Client: My target is phytoene dehydrogenase from Eubacteriales, possibly a single domain of it: MTTDNGPCVIVTFHTTAEAMATEKICRKNEIEGRLISVPRNLSADCGIAWKGPKKTRKRLEEALETNRIEFDGVYEMVF

My starting nanobody is: QVQLVESGGGLVQAGGSLRLSCAASGRTDSVRGVGWFRQAPGKEREFVAAINWLKDTTYYADSVKGRFTISRDNAKNTVYLQMNSLKPEDTAVYYCAAKHSSLNLDIPRRYKYWGQGTQVTVSS

The two are predicted to dock like this:
């Protein structure tokens, strides 16, 4: 992981399939971000999370809803 | 990030009515589903009713359909459960829950945020 500590949005998931589908949809829709290990201060059923720029949060949530991808939680932080 | 507070529980005779309220606060702009669940002693938490936050579509367990109505106040972050024709079998702690998706609204494990619960007791 790079040492970039800018503001970001973190999405956690119930399943690995949700995380992988999120990456695929974000690539197709040019939504910036990548899969990471879930930060230690967060709790999630799946150990993989999505990390993207804070400014993309609304676009990300809309894409997930439109593509029927369920997720666990969404968090804004400096990471 | 989202706090839920239930109110309106109490003791009521069979055939009576109660209205439960669930007040949501915090970062509610990403909530997509809200549901009511109930749990009687020694039993697993059971789905009661849910509402799709974007479309206002409602869903009910078969055991409450026709008797309970879920609704929300568009001007407030508040969801209601109107419970009519109450039966002793409806006695339980009722929980409000919220999630970030409009899918799987009847599955308790899929809800991220939970209220503290409010007791409903229906006597003969």

How does it sit?

Consultant: Every structure here, and every gain, loss or tie, is a computational estimate rather than a measurement. Numbering is sequential along each chain, with no antibody scheme.

The binder's CDR3 lies across a target helix, loop and strand. Its Lys99, Asn104 and Arg110 converge on target Glu70 in the loop, while His100 rests on Phe71, Gly73 and Val74. Binder Ser102 hydrogen-bonds to helical Glu65, Leu103 touches Arg68, and Lys112 pairs with Asp72. This design is our initial reference.

Client: Does p.Arg32Lys + p.Lys99Gly favour binding or disfavour it?

Consultant: Disfavours it, by prediction, and no reliable pose emerges. Arg32 in CDR1 only grazes target Glu61 and Glu65, whereas Lys99 forms a salt bridge with Glu70 that glycine cannot. That loss is the likelier cause, though the mutations aren't separated.

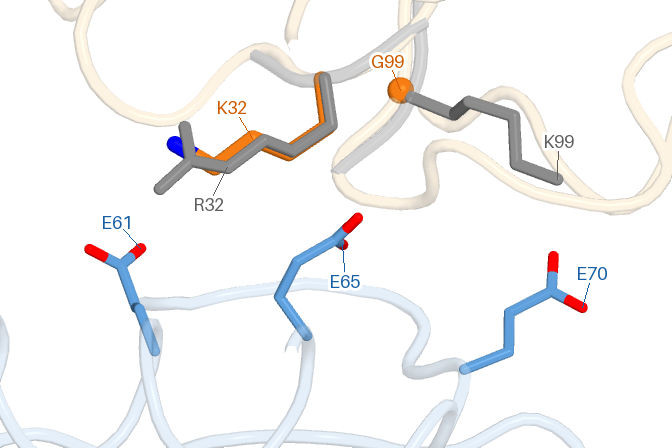
Binder p.Arg32Lys + p.Lys99Gly is laid onto the earlier pose near target Glu61, Glu65 and Glu70, with old side chains gray, new ones orange and target residues blue. Here and below, any dashes link polar atoms that lie close in one sampled model; the description keeps to bonds found in a majority of the models.

Client: Say whether p.Ser101Asp + p.Arg110Phe raises binding.

Consultant: It doesn't; predicted binding falls, and the pose becomes uncertain. Ser101 lies against target Glu70, so aspartate would put acid beside acid. Phenylalanine also gives up Arg110's salt bridges to Glu18 and Glu70. Either change could contribute.

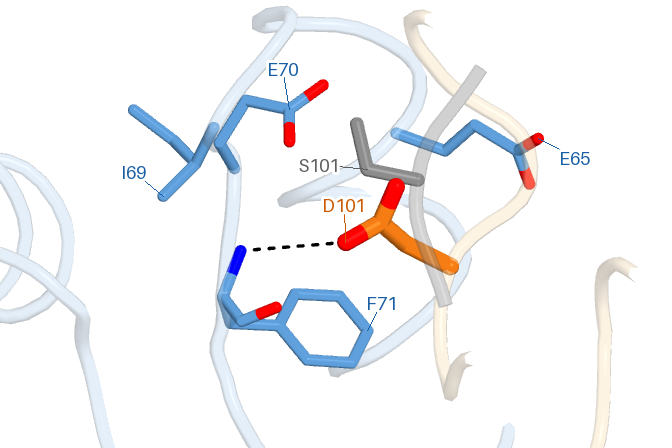
Binder p.Ser101Asp is shown with target Glu65, Ile69, Glu70 and Phe71.

Client: Does p.Arg27Lys + p.Ser101Asn weaken or strengthen the association?

Consultant: Neither, in the prediction, so the reference stays. Neutral Asn101 still touches target Glu70 and adds a hydrogen bond to the Phe71 backbone. In CDR1, Lys27 loses arginine's salt bridge to Glu76 but also its uncomfortable closeness to positive Arg57. Gains and losses may cancel.

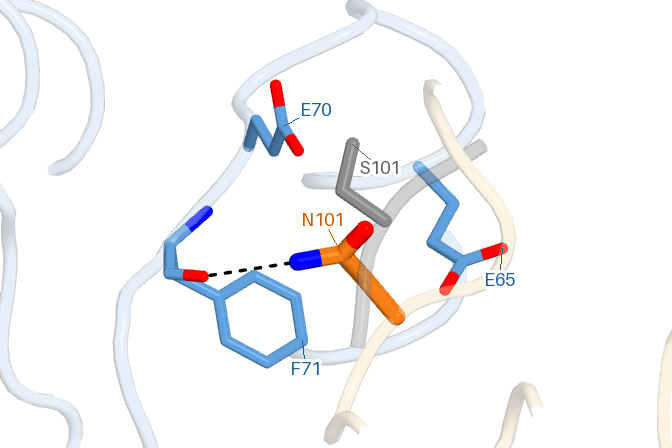
Binder p.Ser101Asn is shown with target Glu65, Glu70 and Phe71.

Client: Does p.Val31Ile + p.Val34Met reduce binding?

Consultant: No, computed binding holds, and the reference is unchanged. These CDR1 positions have no lasting contact with the target before or after, which may be why larger hydrophobic side chains make little difference.

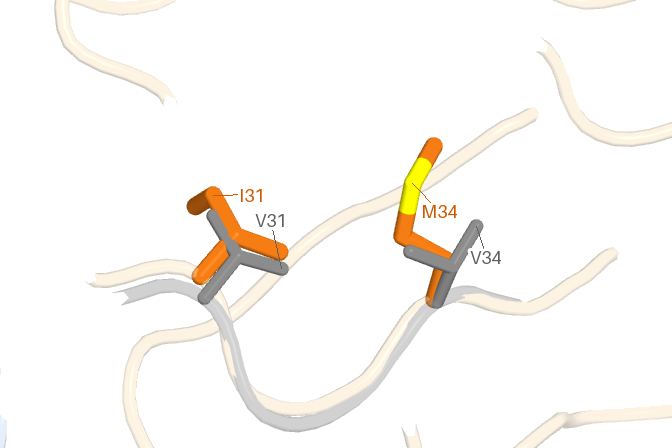
Binder p.Val31Ile + p.Val34Met is shown with no target residue near enough to draw.

Client: Give me a call on p.His100Trp + p.Asn104Asp: keep, cut, or indifferent?

Consultant: Cut; predicted binding worsens, with no dependable pose. Tryptophan may be too bulky for histidine's place against target Phe71, Gly73 and Val74. Asp104, meanwhile, replaces a hydrogen-bond donor to Glu70 with a charge likely to repel it.

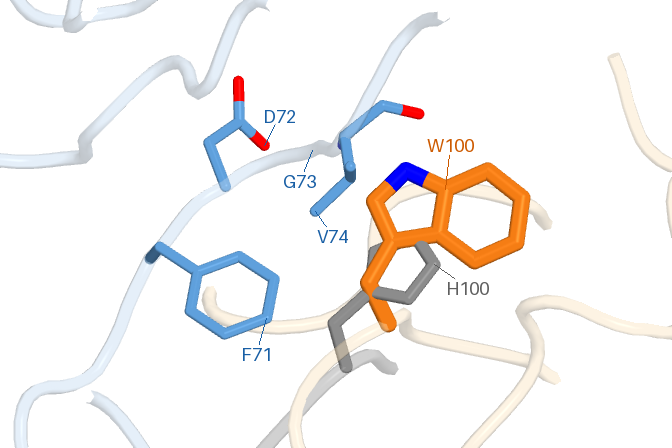
Binder p.His100Trp is shown with target Phe71, Asp72, Gly73 and Val74.

Client: Would the binder bind better or worse after p.Ser30Thr + p.Leu103Phe?

Consultant: Neither, it is expected to be similar, so we don't adopt them. Phe103 extends leucine's contact with target Arg68 to Glu65, Ile69 and Glu70. In CDR1, Thr30 trades serine's hydrogen bond to Arg57 for contact with Val74. The broader coverage brings no evident net gain.

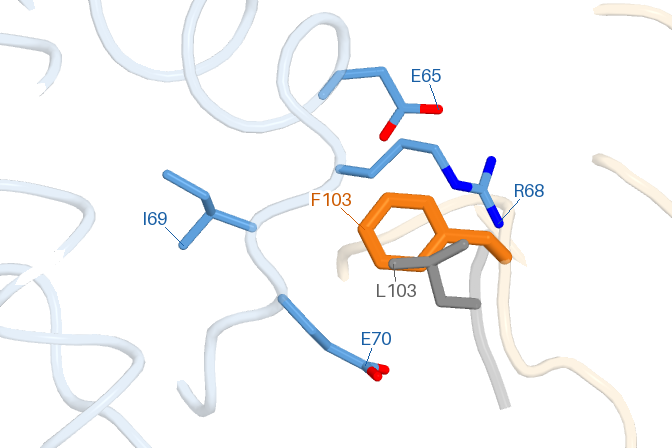
Binder p.Leu103Phe is shown with target Glu65, Arg68, Ile69 and Glu70.

Client: Does p.Pro108Glu + p.Arg110Ile favour binding?

Consultant: It does in the model, and this becomes the reference. Ile110 keeps arginine's packing against target His14 and Glu70 without the salt bridges, while CDR3 position 108 stays clear of the target. Elsewhere, binder Arg32 now pairs with Glu61, despite nearing Arg57, and CDR2's Lys55 pairs with Glu65. The gain may come from this resettling along the helix.

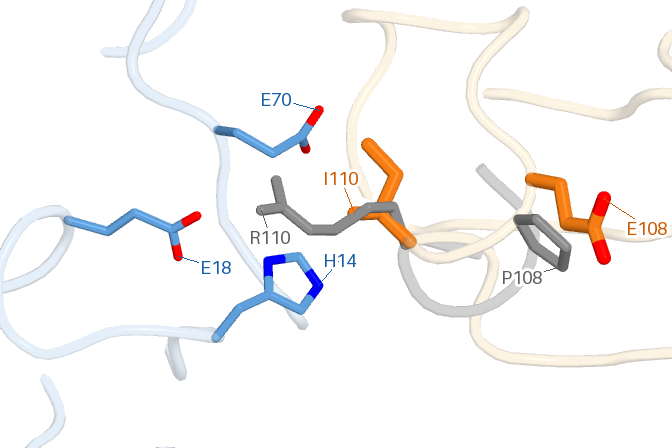
Binder p.Pro108Glu + p.Arg110Ile is shown with target His14, Glu18 and Glu70.

Client: Does p.Arg32Leu + p.Lys112Arg raise binding?

Consultant: It doesn't; predicted binding drops sharply, leaving no trustworthy pose. Leucine cannot maintain Arg32's new salt bridge with target Glu61. Arg112 keeps lysine's charge, but its larger tip may fit poorly beside Asp72. I can't apportion the damage.

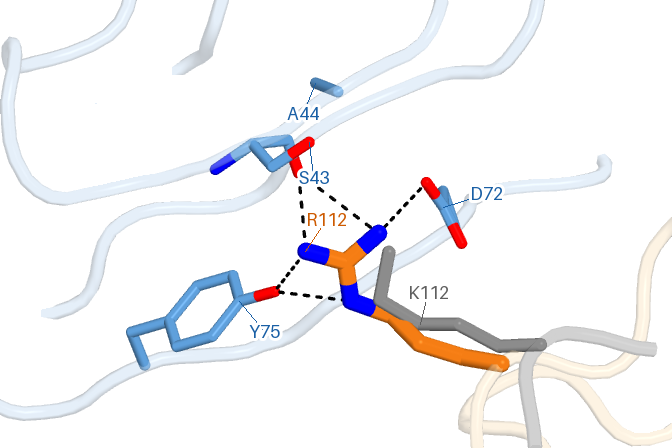
Binder p.Lys112Arg is shown with target Ser43, Ala44, Asp72 and Tyr75.

Client: Would p.Ser101Pro + p.Leu103Phe weaken or strengthen the association?

Consultant: It is predicted to do neither, and the reference stands. Pro101 lies against target Glu70 and Phe71 but lacks the hydrogen bond serine now makes to Glu70. Leu103 already reaches Glu65, Arg68, Ile69 and Glu70 in this reference, and phenylalanine covers the same ground.

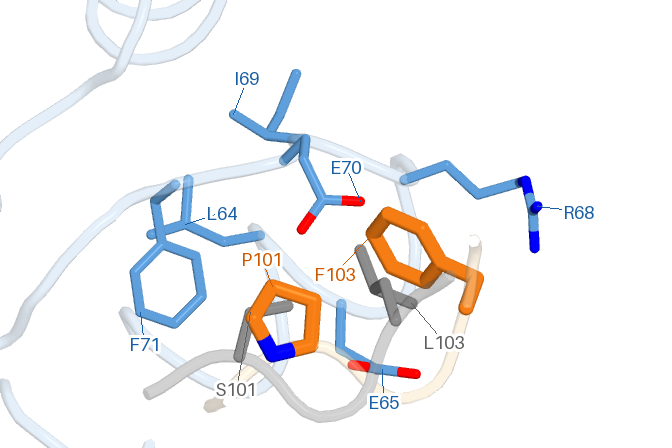
Binder p.Ser101Pro + p.Leu103Phe is shown with target Leu64, Glu65, Arg68, Ile69, Glu70 and Phe71.

Client: Does p.Val31Ile + p.Lys55Arg reduce binding?

Consultant: No, predicted binding increases greatly, making this the reference. Arg55 keeps lysine's salt bridge to target Glu65, and its flat guanidinium group may engage the carboxylate better. Ile31 still makes no stable contact and gave no gain in its earlier pairing. That points to Arg55, though the contacts don't explain so large an effect.

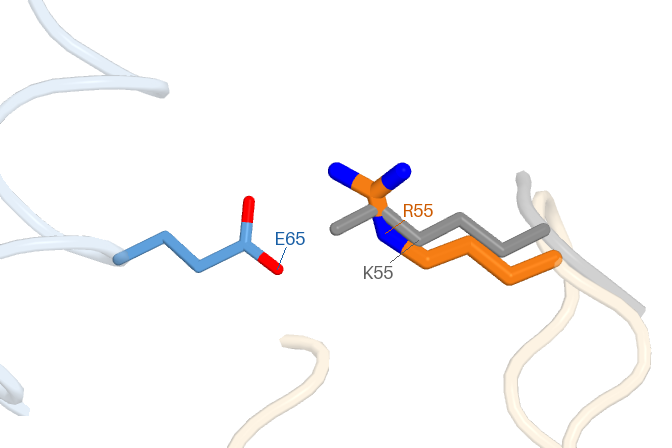
Binder p.Lys55Arg is shown with target Glu65.

Client: Keep, cut, or indifferent on p.Arg27Asn + p.Ser30Pro?

Consultant: Keep; modelled binding improves, and the reference takes both. Position 27 has no persistent contact either way. Pro30 gives up serine's hydrogen bond to target Arg57 and only brushes Arg57 and Val74. Contacts don't account for the gain; proline may steady CDR1, or removing a positive charge may help near Arg57.

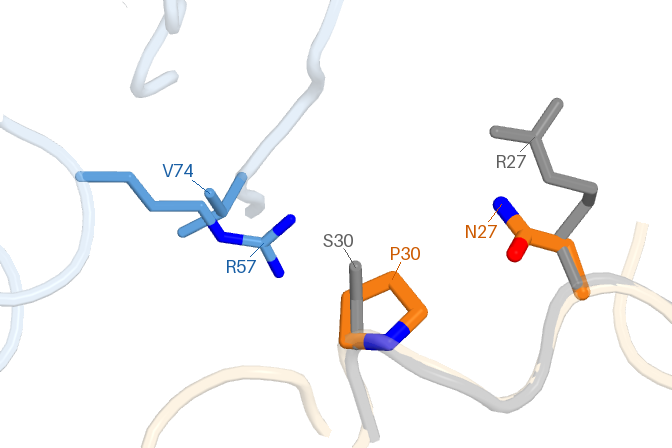
Binder p.Arg27Asn + p.Ser30Pro is shown with target Arg57 and Val74.

Client: Better or worse after p.Lys99Gln + p.Lys112Phe?

Consultant: Much worse, the prediction says, with no convincing pose. Lys99 pairs with target Glu70, and Lys112 pairs with Asp72 while hydrogen-bonding to Tyr75. Neither replacement is charged, so these acids presumably lose important partners.

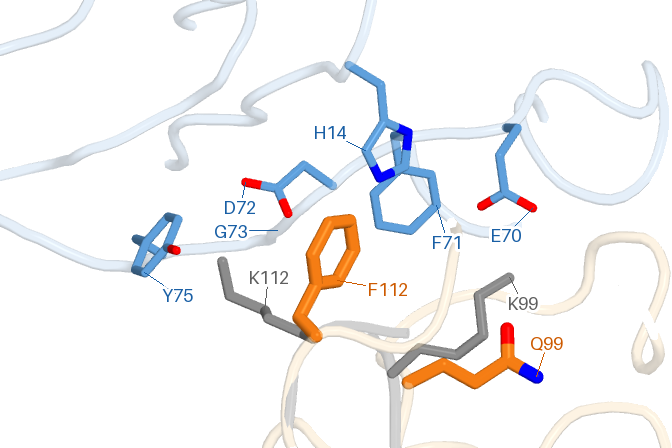
Binder p.Lys99Gln + p.Lys112Phe is laid onto the earlier pose near target His14, Glu70, Phe71, Asp72, Gly73 and Tyr75.

Client: Does p.Trp53Leu + p.Ile110Arg favour or disfavour binding?

Consultant: It is computed to disfavour it. CDR2 position 53 stays off the target. Arg110 regains its salt bridges to Glu18 and Glu70, but binder Ser101 loses its hydrogen bond to Glu70 and Leu103 leaves Glu65. Arginine may unsettle its neighbours, although losing tryptophan could matter indirectly.

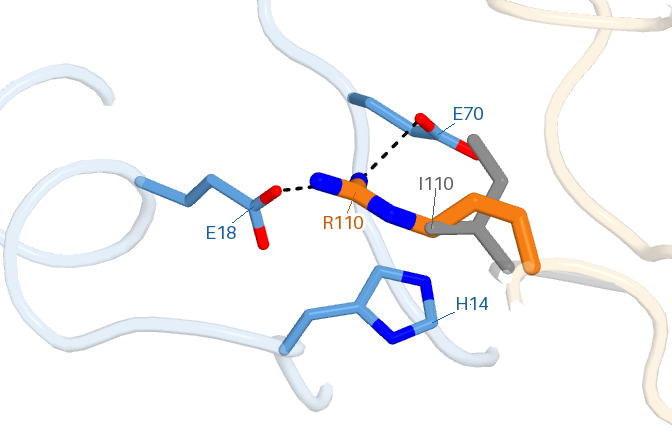
Binder p.Ile110Arg is shown with target His14, Glu18 and Glu70.

Client: Say whether p.His100Tyr + p.Ile110Arg raises binding.

Consultant: It doesn't; it lowers predicted binding considerably. Tyr100 touches target Gly73 and Val74 but lacks histidine's current hydrogen bond to the Val74 backbone. Arg110's salt bridges return with the same losses at Ser101 and Leu103, and binder Asp29 lets go of Arg57. The steeper fall suggests tyrosine adds a cost of its own.

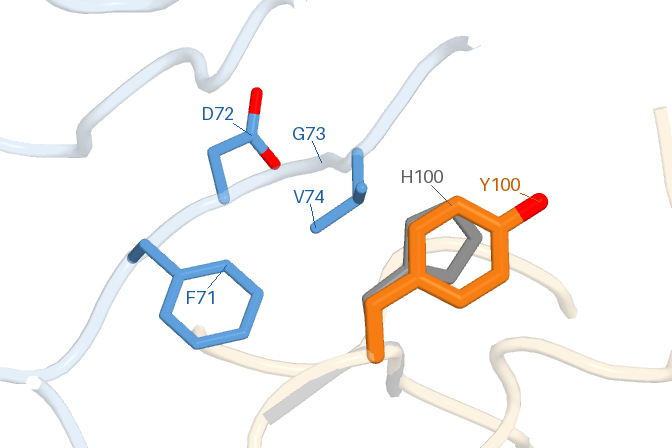
Binder p.His100Tyr is shown with target Phe71, Asp72, Gly73 and Val74.

Client: Does p.Arg55Trp + p.Leu103Ala weaken or strengthen the association?

Consultant: Weakens it severely in the model, and the pose is no longer reliable. Tryptophan cannot replace Arg55's salt bridge to target Glu65, and alanine is probably too short to span Glu65, Arg68, Ile69 and Glu70 as leucine does. Both act where the helix meets the loop, so either could be responsible.

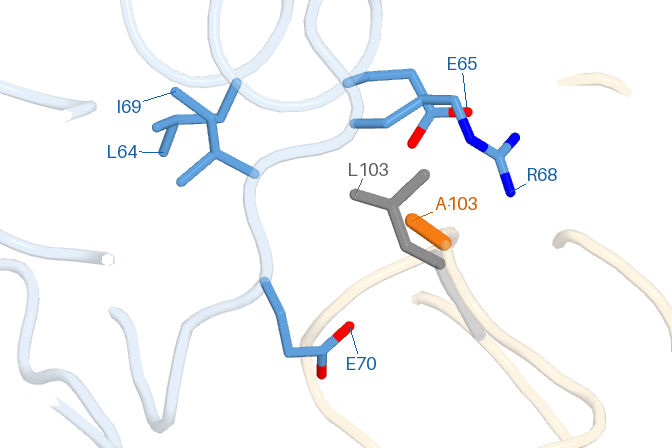
Binder p.Leu103Ala is shown with target Leu64, Glu65, Arg68, Ile69 and Glu70.

Client: Does p.Pro30Ser + p.Leu103Phe reduce binding?

Consultant: Yes, the predicted reduction is large. Phe103 matches leucine's contacts, and Ser30 only skims target Arg57, Glu61 and Val74. However, CDR1 loses its salt bridges from Asp29 to Arg57 and from Arg32 to Glu61. Since Phe103 was tolerated in earlier designs, I suspect that proline helps position this loop in the reference.

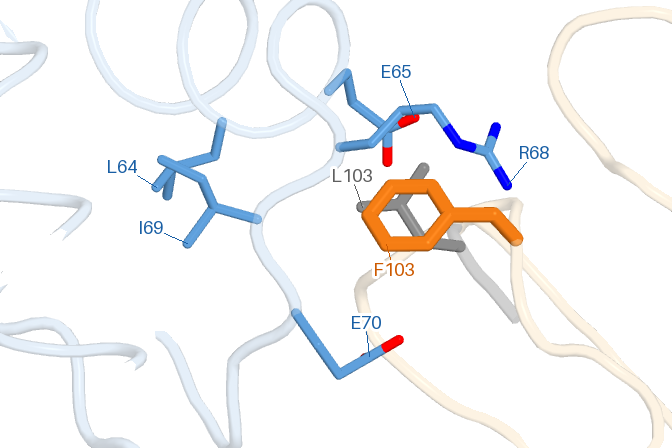
Binder p.Leu103Phe is shown with target Leu64, Glu65, Arg68, Ile69 and Glu70.

Client: Which design is best overall?

Consultant: The one carrying p.Arg27Asn + p.Ser30Pro + p.Val31Ile + p.Lys55Arg + p.Pro108Glu + p.Arg110Ile. It is predicted to bind far better than the starting design, with a confidently modelled interface. Its sequence is: QVQLVESGGGLVQAGGSLRLSCAASGNTDPIRGVGWFRQAPGKEREFVAAINWLRDTTYYADSVKGRFTISRDNAKNTVYLQMNSLKPEDTAVYYCAAKHSSLNLDIERIYKYWGQGTQVTVSS

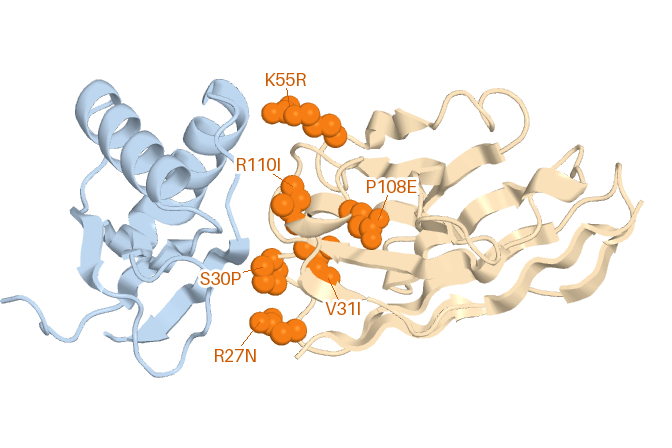
The whole final complex is shown with the target pale blue, the binder pale orange and side chains that differ from the start as orange spheres.

Client: What does this target want from a binder?

Consultant: The predictions favour positive side chains facing its acids: binder Arg32 at Glu61, Arg55 at Glu65, Lys99 at Glu70 and Lys112 at Asp72. Asp29 supplies the opposite charge for target Arg57, probably helped by Pro30.

In CDR3, they favour histidine at 100 against the Val74 backbone, with neutral hydrogen-bond donors at 101, 102 and 104 for Glu70 and Glu65. Leucine suffices at 103, and isoleucine at 110 fares better than arginine despite forgoing salt bridges.

They argue against acids beside Glu70, larger rings at 100, shrinking 103 and stripping those positive charges. Because the mutations came in pairs, each single-position preference remains an inference.